Designing a minibinder against a fungal GST-domain protein

Our target is a protein from the fungal family Schizophyllaceae that contains a glutathione S-transferase (GST) N-terminal domain. The site is mostly helical and mixes hydrophobic side chains with charged ones.

Target sequence: MKKSPPPNPIIFYDIPSDKVGCWSPNTWKIRYALNYKGLPFRTEWVEYPDIEAKCKEIGAEPTGTRDDKPLYTFPVIQDPNTGRVVSDGPKIARYLDDAYPDTPKLFPPGTEEKQDAVFAELIQKGGPALRPLVIPPVVNILNGVSKPYFRTTREKMFGGKLEELVPQGEDRKAALEHMREAFEAFAKRLDEGGPFILGDKPNFADFIVGGFLQWFRVTLGEDSDLWQAVSVWGNGRLLKYLEDLRPYEGNPRA

Starting minibinder, 63 residues: SKKEKIIKSIMKMFGMTDDQLDELIEDNEDDLDKYDEDDEDDLKKFYRKVAIFAFDKLFKKYQ

Predicted structure:
Amino acid sequence: MKKSPPPNPIIFYDIPSDKVGCWSPNTWKIRYALNYKGLPFRTEWVEYPDIEAKCKEIGAEPTGTRDDKPLYTFPVIQDPNTGRVVSDGPKIARYLDDAYPDTPKLFPPGTEEKQDAVFAELIQKGGPALRPLVIPPVVNILNGVSKPYFRTTREKMFGGKLEELVPQGEDRKAALEHMREAFEAFAKRLDEGGPFILGDKPNFADFIVGGFLQWFRVTLGEDSDLWQAVSVWGNGRLLKYLEDLRPYEGNPRA
Amino acid sequence: SKKEKIIKSIMKMFGMTDDQLDELIEDNEDDLDKYDEDDEDDLKKFYRKVAIFAFDKLFKKYQ
């Protein structure tokens, strides 16, 4: 049988940061997935104020609503090989397995329940702490045109200044403790059945978690209290996990 | 119902309004309707799916 011809590069839409490159956990998981599957792609970097117009231009569907209007978000891919434009990280991941069945699977058969169980436990324990700990500092890594857009929209959404949302003192210690509980439990799972959630090969849940770790690292910086804490949670297991994911990072500035 | 109790628990966990959760459930009907509310294992799977969808929906808004 003839091998399929090499695919044309998929266009992967992402949000830039000149300071740190790829930073968003929402798009990092798709970057990981594209690299893991060996699919050629190129990144189209789009600043926050231009995301809606770009999505409408390429026919990307909205992913929700905000203030009773359609909400357009990244990641989005445009696949010239199939003519498809796909929005929403989980939908993109499923599409990639369906459209490219000869590539390593993000959802190996029979694994969805375990992937869901691991990720649900992580977000149940640590999810509520993410908003105040990590979202407000995103403004510090955004490019000039995206900073005021992000600040205005998120301060309206949260009802206050980004800097006032950031927990301090005992509130910060409590938020970090919730994160510790979540990631210590996760690290224990890796110790028992690692290096990845399903064993010796990563899956989409690994790319989701890897994307969060990348987000913490580049948004708050490696010198931050959060990253210093992450680096010792599980006796360094999370750093090893991120290193085990390194082959699938590609070039996060490209 | 048992499913309604799960939905309210997740709403409280993430600070969602009833309308946000109702929209999310409606938007993901195919993934959520398959779970039998009288089956304990199905309720665990339902909880996990709703929590993941809720987290993803809110996280998209904040990113």
């Amino acid at each position: 049988m003839k091998k399929s011809p090499p695919p044309n590069p998929i266009i992967f839409y992402d949000i830039p940061s000149d300071k740190v490159g790829c930073w968003s956990p929402n798009t990092w998981k798709i970057r990981y997935a594209l690299n893991y599957k060996g699919l050629p792609f190129r990144t189209e970097w789009v600043e926050y104020p231009d995301i809606e117009a770009k999505c409408k231009e390429i026919g990307a569907e909205p992913t929700g609503t905000r203030d009773d209007k359609p909400l357009y978000t990244f990641p989005v891919i445009q696949d010239p090989n199939t003519g498809r434009v796909v929005s929403d990280g989980p939908k993109i991941a499923r599409y990639l397995d369906d459209a490219y069945p000869d590539t390593p699977k993000l959802f190996p058969p029979g694994t969805e329940e375990k992937q869901d169980a691991v990720f649900a436990e992580l977000i149940q324990k640590g999810g509520p702490a993410l908003r105040p700990l990590v979202i407000p500092p995103v403004v510090n890594i955004l490019n000039g045109v995206s900073k005021p857009y992000f600040r205005t929209t998120r301060e309206k959404m949260f009802g206050g200044k980004l800097e006032e949302l950031v927990p301090q003192g005992e509130d910060r210690k409590a938020a970090l403790e919730h994160m510790r509980e979540a990631f210590e439990a996760f690290a224990k799972r890796l110790d028992e059945g690692g290096p990845f959630i399903l064993g010796d090969k990563p899956n989409f849940a690994d790319f989701i978690v890897g994307g969060f770790l990348q987000w913490f690292r580049v948004t708050l910086g490696e010198d931050s209290d959060l990253w210093q804490a992450v680096s010792v949670w599980g006796n360094g297991r999370l750093l090893k996990y991120l290193e085990d994911l390194r082959p699938y990072e590609g070039n996060p500035r490209a | 119902s048992k499913k309604e109790k799960i939905i309210k628990s997740i709403m409280k966990m993430f600070g969602m309004t009833d309308d946000q959760l109702d929209e999310l459930i409606e938007d993901n009907e195919d993934d959520l309707d398959k779970y039998d509310e009288d089956d304990e294992d199905d309720l665990k799977k339902f909880y996990r799916k709703v929590a993941i969808f809720a987290f993803d929906k809110l996280f998209k808004k904040y990113q």

Every structure and effect on binding here comes from computation rather than measurement. Each mutant is built on, and compared with, the best design so far, which we'll call the incumbent.

1. We begin with Q63L, at the binder's C-terminus. Gln63 rests against the target's Trp23 and Asn26, with a backbone hydrogen bond to Arg154. Predicted affinity rises, making this mutant the incumbent. Leucine touches the target's Trp23, Pro25, Ile135 and Trp215, and its backbone bonds to target Tyr48. This largely hydrophobic pocket probably suits a hydrocarbon better than an amide.

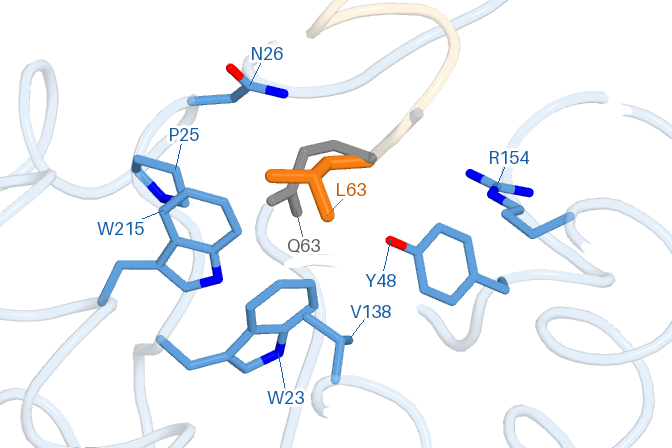
Q63L near target Trp23, Pro25 and Trp215, with the old side chain gray, the new one orange and target residues blue. Throughout, dashed lines are the polar contacts of just the one model drawn; some don't hold up in repeat predictions, and the text doesn't count them.

2. Next is F55I, in the binder's third helix. Phe55 spans the target's Phe119, Ile123, Gly127, Leu130 and Phe212. Predicted affinity holds steady, and the incumbent stays. Isoleucine keeps only Phe119 and Ile123, so a smaller hydrophobic group may suffice, perhaps helped by small contact gains elsewhere.

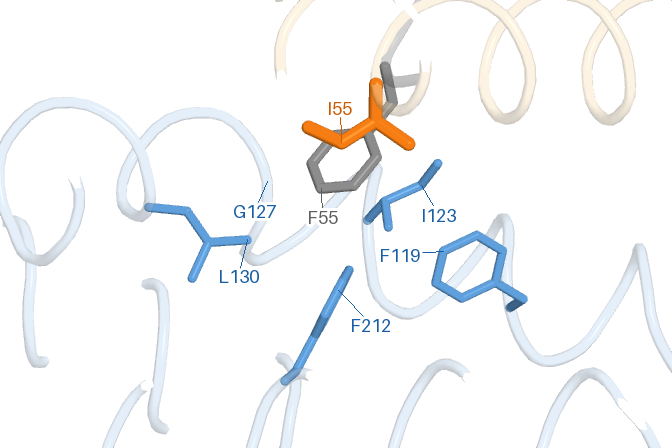
F55I beside target Phe119, Ile123, Leu130 and Phe212.

3. Now take R48K+I52E+L63V. Arg48 lies on the target's Ala117 and Ala120, Ile52 on its Asp116, Phe119 and Ala120, and Leu63 in the tryptophan-lined pocket. Predicted affinity falls sharply. No reliable bound arrangement emerges, leaving no contacts to inspect. Burying glutamate beside the acidic Asp116 is a plausible cause, but we cannot separate the three swaps.

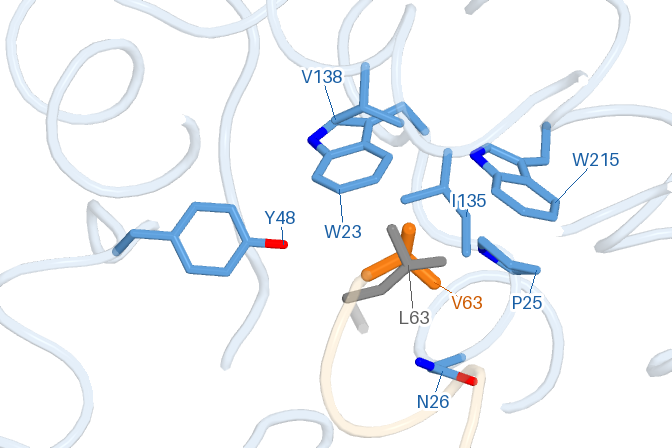
L63V with target Trp23, Pro25, Ile135 and Trp215.

4. R48N alone replaces the arginine lying over those two target alanines. There is little change in predicted affinity, and we keep arginine. Asparagine meets the target's Asp116 and Ala120, suggesting that neither length nor positive charge is essential here.

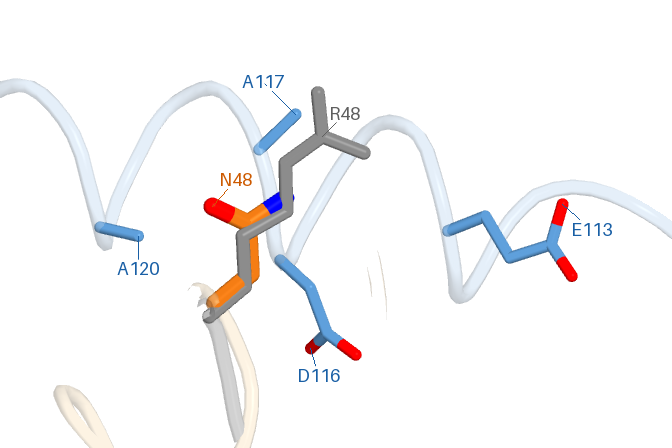
R48N near target Asp116, Ala117 and Ala120.

5. R48E reverses the charge at the same spot, over target Ala117 and Ala120. Predicted affinity stays level, so the incumbent remains. Glutamate touches both alanines, and its charged tip may point into water, away from the target's nearby acids.

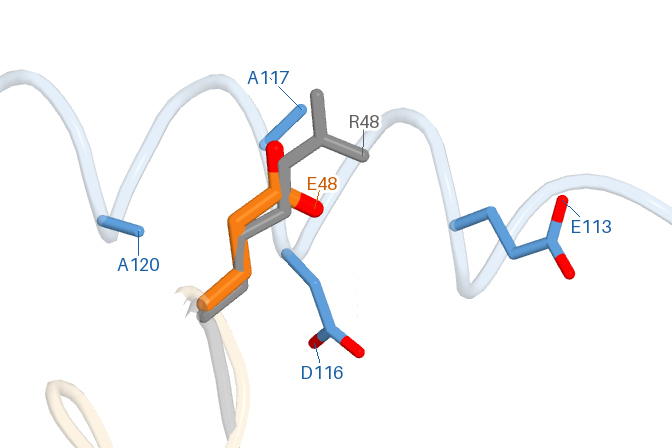
R48E near target Glu113, Asp116, Ala117 and Ala120.

6. Consider E23N+R48Y+K49R. Glu23, in the binder's second helix, hydrogen-bonds to target Thr65; Arg48 covers the alanines; and Lys49 forms salt bridges with target Glu112 and Asp116. Here predicted affinity falls. Asn23 makes no lasting contact, the new tyrosine covers Asp116 and both alanines, and Arg49 bridges only to Asp116. The lost polar contacts may explain the drop, though no single swap can be blamed.

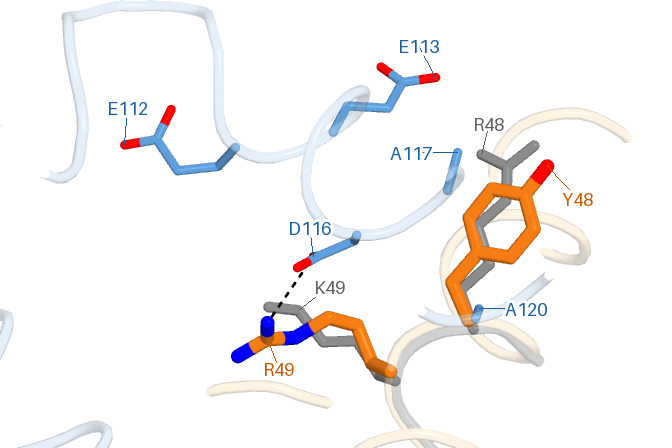
R48Y+K49R facing target Glu112, Asp116, Ala117 and Ala120.

7. A51L enlarges a third-helix alanine that just grazes target Ile123. Predicted affinity is essentially unmoved, and alanine stays. Leucine reaches the target's Ala120, Ile123 and Gln124, but the extra packing brings no evident benefit, possibly because it lies at the interface's edge.

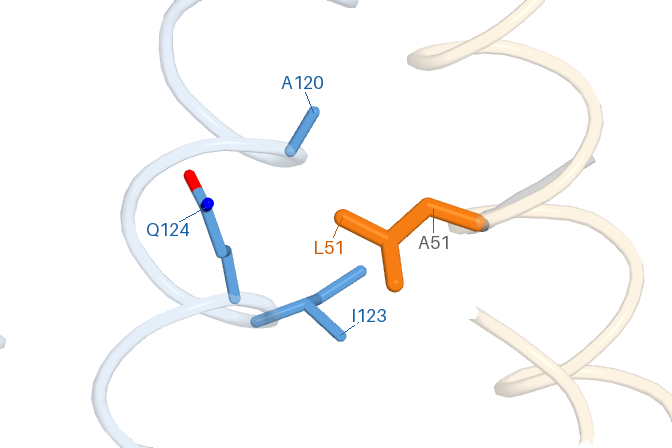
A51L beside target Ala120, Ile123 and Gln124.

8. With L63F we return to the leucine nestled among target Trp23, Pro25, Ile135 and Trp215. The result is a fall in predicted affinity. Phenylalanine retains all but Ile135 and adds a backbone bond to target Arg154. Meanwhile, binder Phe14 leaves target Gly127 and Pro128, and binder Phe59 loses its backbone bond to target Asn26. The bulkier ring may nudge the binder out of place.

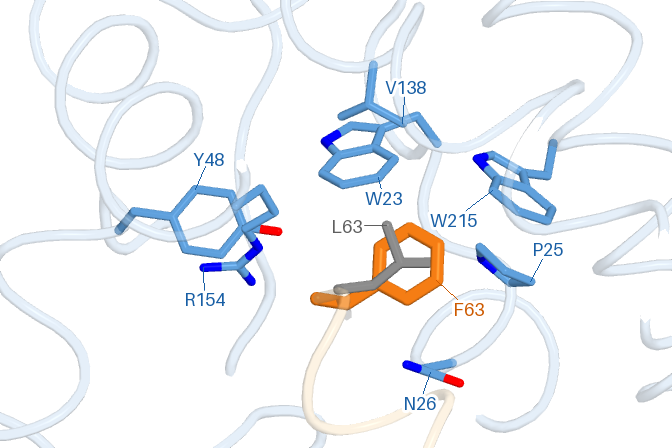
L63F among target Trp23, Pro25, Arg154 and Trp215.

9. K49G removes the third-helix side chain that pairs with target Glu112 and Asp116. Predicted affinity falls. Glycine has no stable contact with the target, so the missing salt bridges are a likely cause, although glycine may also loosen the helix.

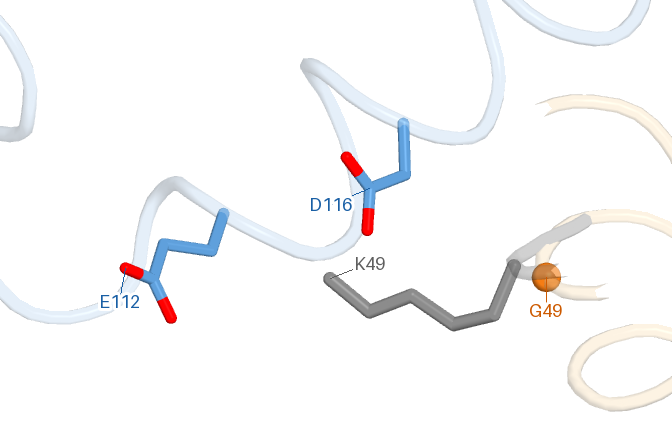
K49G opposite target Glu112 and Asp116.

10. Farther along that helix, K60R changes a lysine that leans on target Thr63 and forms a salt bridge with Asp88. We see about the same predicted affinity, and retain lysine. Arginine preserves both contacts and adds a hydrogen bond to Thr63's backbone. Either positive side chain seems to serve.

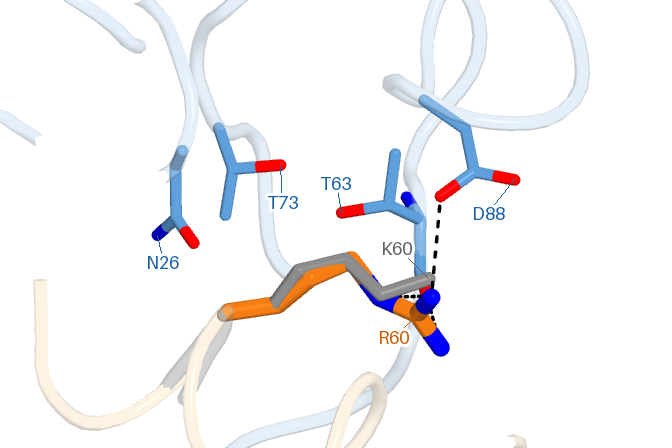
K60R near target Thr63 and Asp88.

11. What about K60Y, which puts an aromatic ring where lysine meets target Thr63 and Asp88? Predicted affinity falls. Tyrosine gives up both partners to lie against target Asn26, which loses its bond to the backbone of binder Phe59. Together with the arginine result, this suggests that Asp88 favors a positive partner.

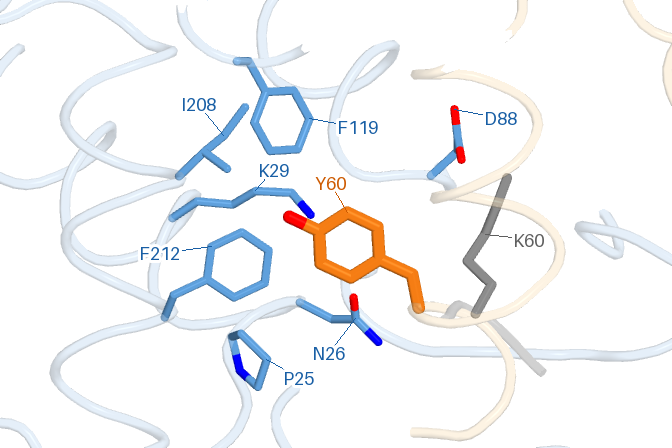
K60Y near target Asn26, Lys29 and Asp88.

12. D56E lengthens a third-helix aspartate that sits close to another negative charge, target Asp88. Predicted affinity hardly shifts, and the incumbent stands. Glutamate only brushes target Pro90 and Phe119, presumably changing little because it keeps the charge and finds no firm partner.

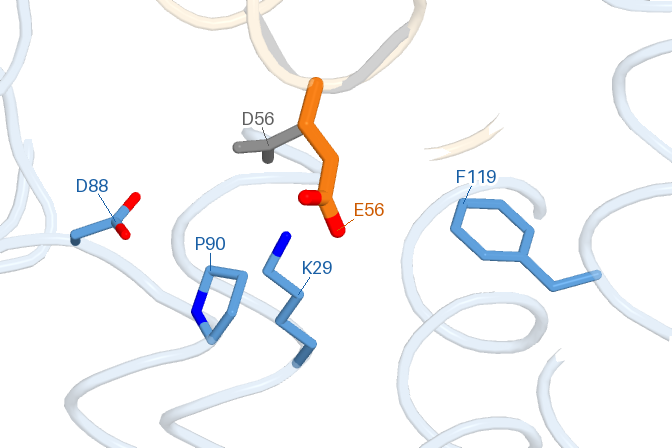
D56E with target Asp88, Pro90 and Phe119.

13. Now we combine F55Y+K60R+K61R. Phe55 occupies the hydrophobic patch around target Phe119, Lys60 meets target Thr63 and Asp88, and Lys61 touches target Leu71. A steep fall in predicted affinity follows. Tyr55 keeps the patch except Gly127, Arg60 behaves as before, and Arg61 trades Leu71 for target Met157 and a backbone bond to Arg66. Since K60R alone is neutral, suspicion turns to the other two. Burying tyrosine's hydroxyl could be costly, but the contacts don't settle it.

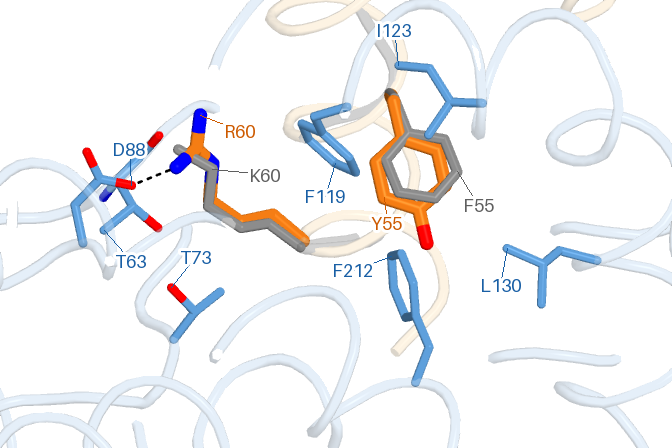
F55Y+K60R with target Thr63, Asp88, Phe119, Ile123 and Phe212.

14. L63S puts a small polar residue where leucine contacts the target's Trp23, Pro25, Ile135 and Trp215. Predicted affinity falls. Serine hydrogen-bonds to target Asn26, and its backbone to target Tyr48 and Arg154, but the hydrophobic packing is gone. Those bonds apparently cannot make up for an underfilled pocket.

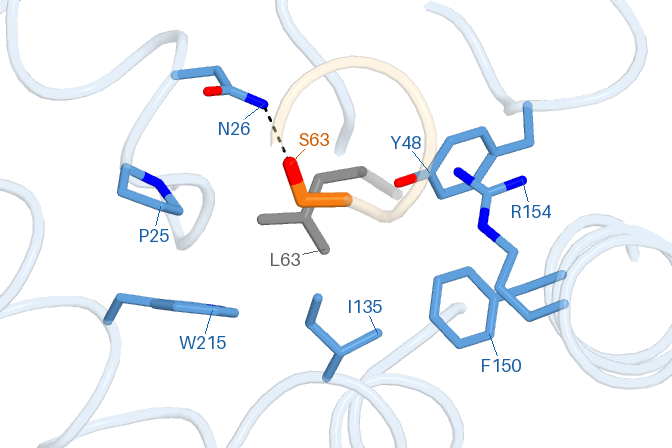
L63S among target Asn26, Tyr48, Arg154 and Trp215.

15. I52F enlarges the third-helix isoleucine seated on target Asp116, Phe119 and Ala120. This mutant's predicted affinity falls. The ring keeps Phe119 but exchanges the other two for Pro90, while binder Tyr47 loses hold of target Gln124. A large ring probably disturbs how the helix sits.

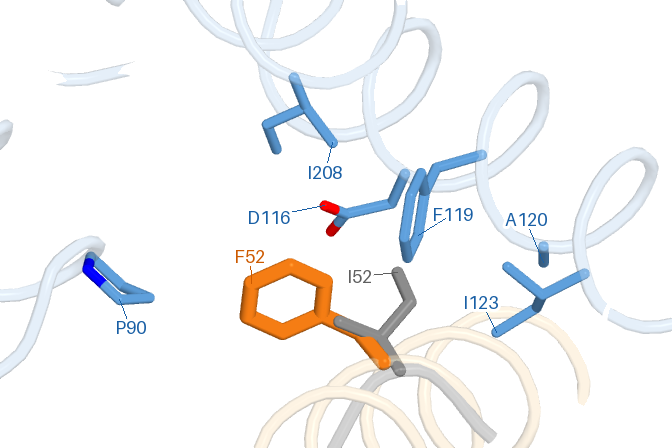
I52F beside target Pro90, Asp116, Phe119 and Ala120.

16. Y47K+F59M+K61F changes three third-helix positions. Tyr47 touches and hydrogen-bonds to target Gln124. Phe59 contacts target Leu130, Ile135, Phe212 and Trp215, with a backbone bond to Asn26, and Lys61 rests on target Leu71. Predicted affinity rises, and we have a new incumbent. Lys47 merely skims Gln124, Met59 keeps Trp215 and the Asn26 bond, and Phe61 lies against target Arg66, also bonding to it through the backbone. Elsewhere, binder Glu23, Ala51 and Leu63 gain contacts with target Gly64, Gln124 and Arg154, respectively, while binder Tyr62 loses Ile135. An aromatic ring can pair well with arginine, and flexible methionine may let the helix settle, but neither swap is tested alone.

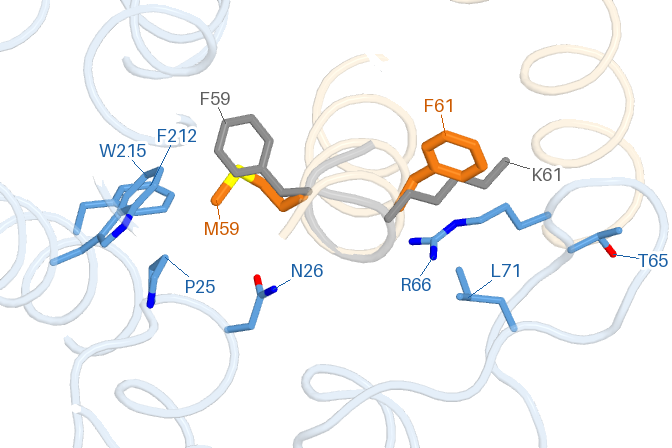
F59M+K61F with target Asn26, Arg66, Leu71 and Trp215.

The best design overall therefore carries Q63L+Y47K+F59M+K61F. Its predicted affinity is far above the starting design's, and its interface is modelled with confidence.

Final sequence: SKKEKIIKSIMKMFGMTDDQLDELIEDNEDDLDKYDEDDEDDLKKFKRKVAIFAFDKLMKFYL

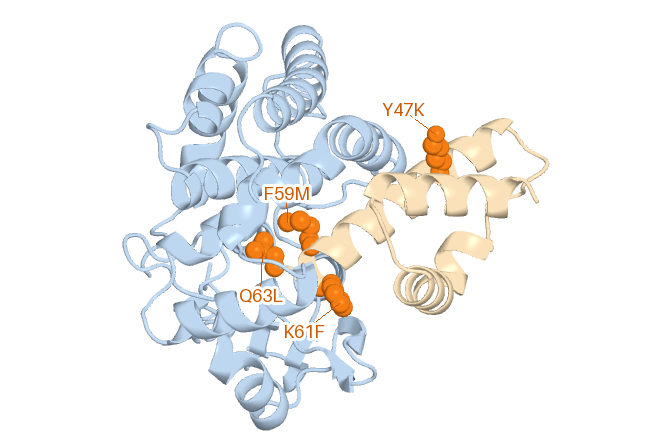
The final complex, with the target pale blue, the binder pale orange and side chains that differ from the start as orange spheres.

So what does this target want? The predictions favor a helix with a hydrophobic face, flanked by positive charges. At binder position 63, they prefer leucine to glutamine, serine or phenylalanine for the pocket by target Trp23 and Trp215. Position 52 suits isoleucine, and 55 accepts phenylalanine or isoleucine. They favor lysine at 49, facing target Glu112 and Asp116, and lysine or arginine at 60, facing Asp88. Binder Lys47, Met59 and Phe61 are supported only as a set. Binder Glu23 bonds to target Thr65, and binder Tyr62 lies against target Arg131, Met157 and Phe158, though neither contribution is isolated.

Binder positions 48, 51 and 56 tolerate the single swaps tried. The predictions argue against removing the charge at 49 or 60, crowding 52 or 63 with a ring, or making 63 polar. More tentatively, since the evidence comes from combined swaps, they also discourage an acid at 52 or a hydroxyl at 55.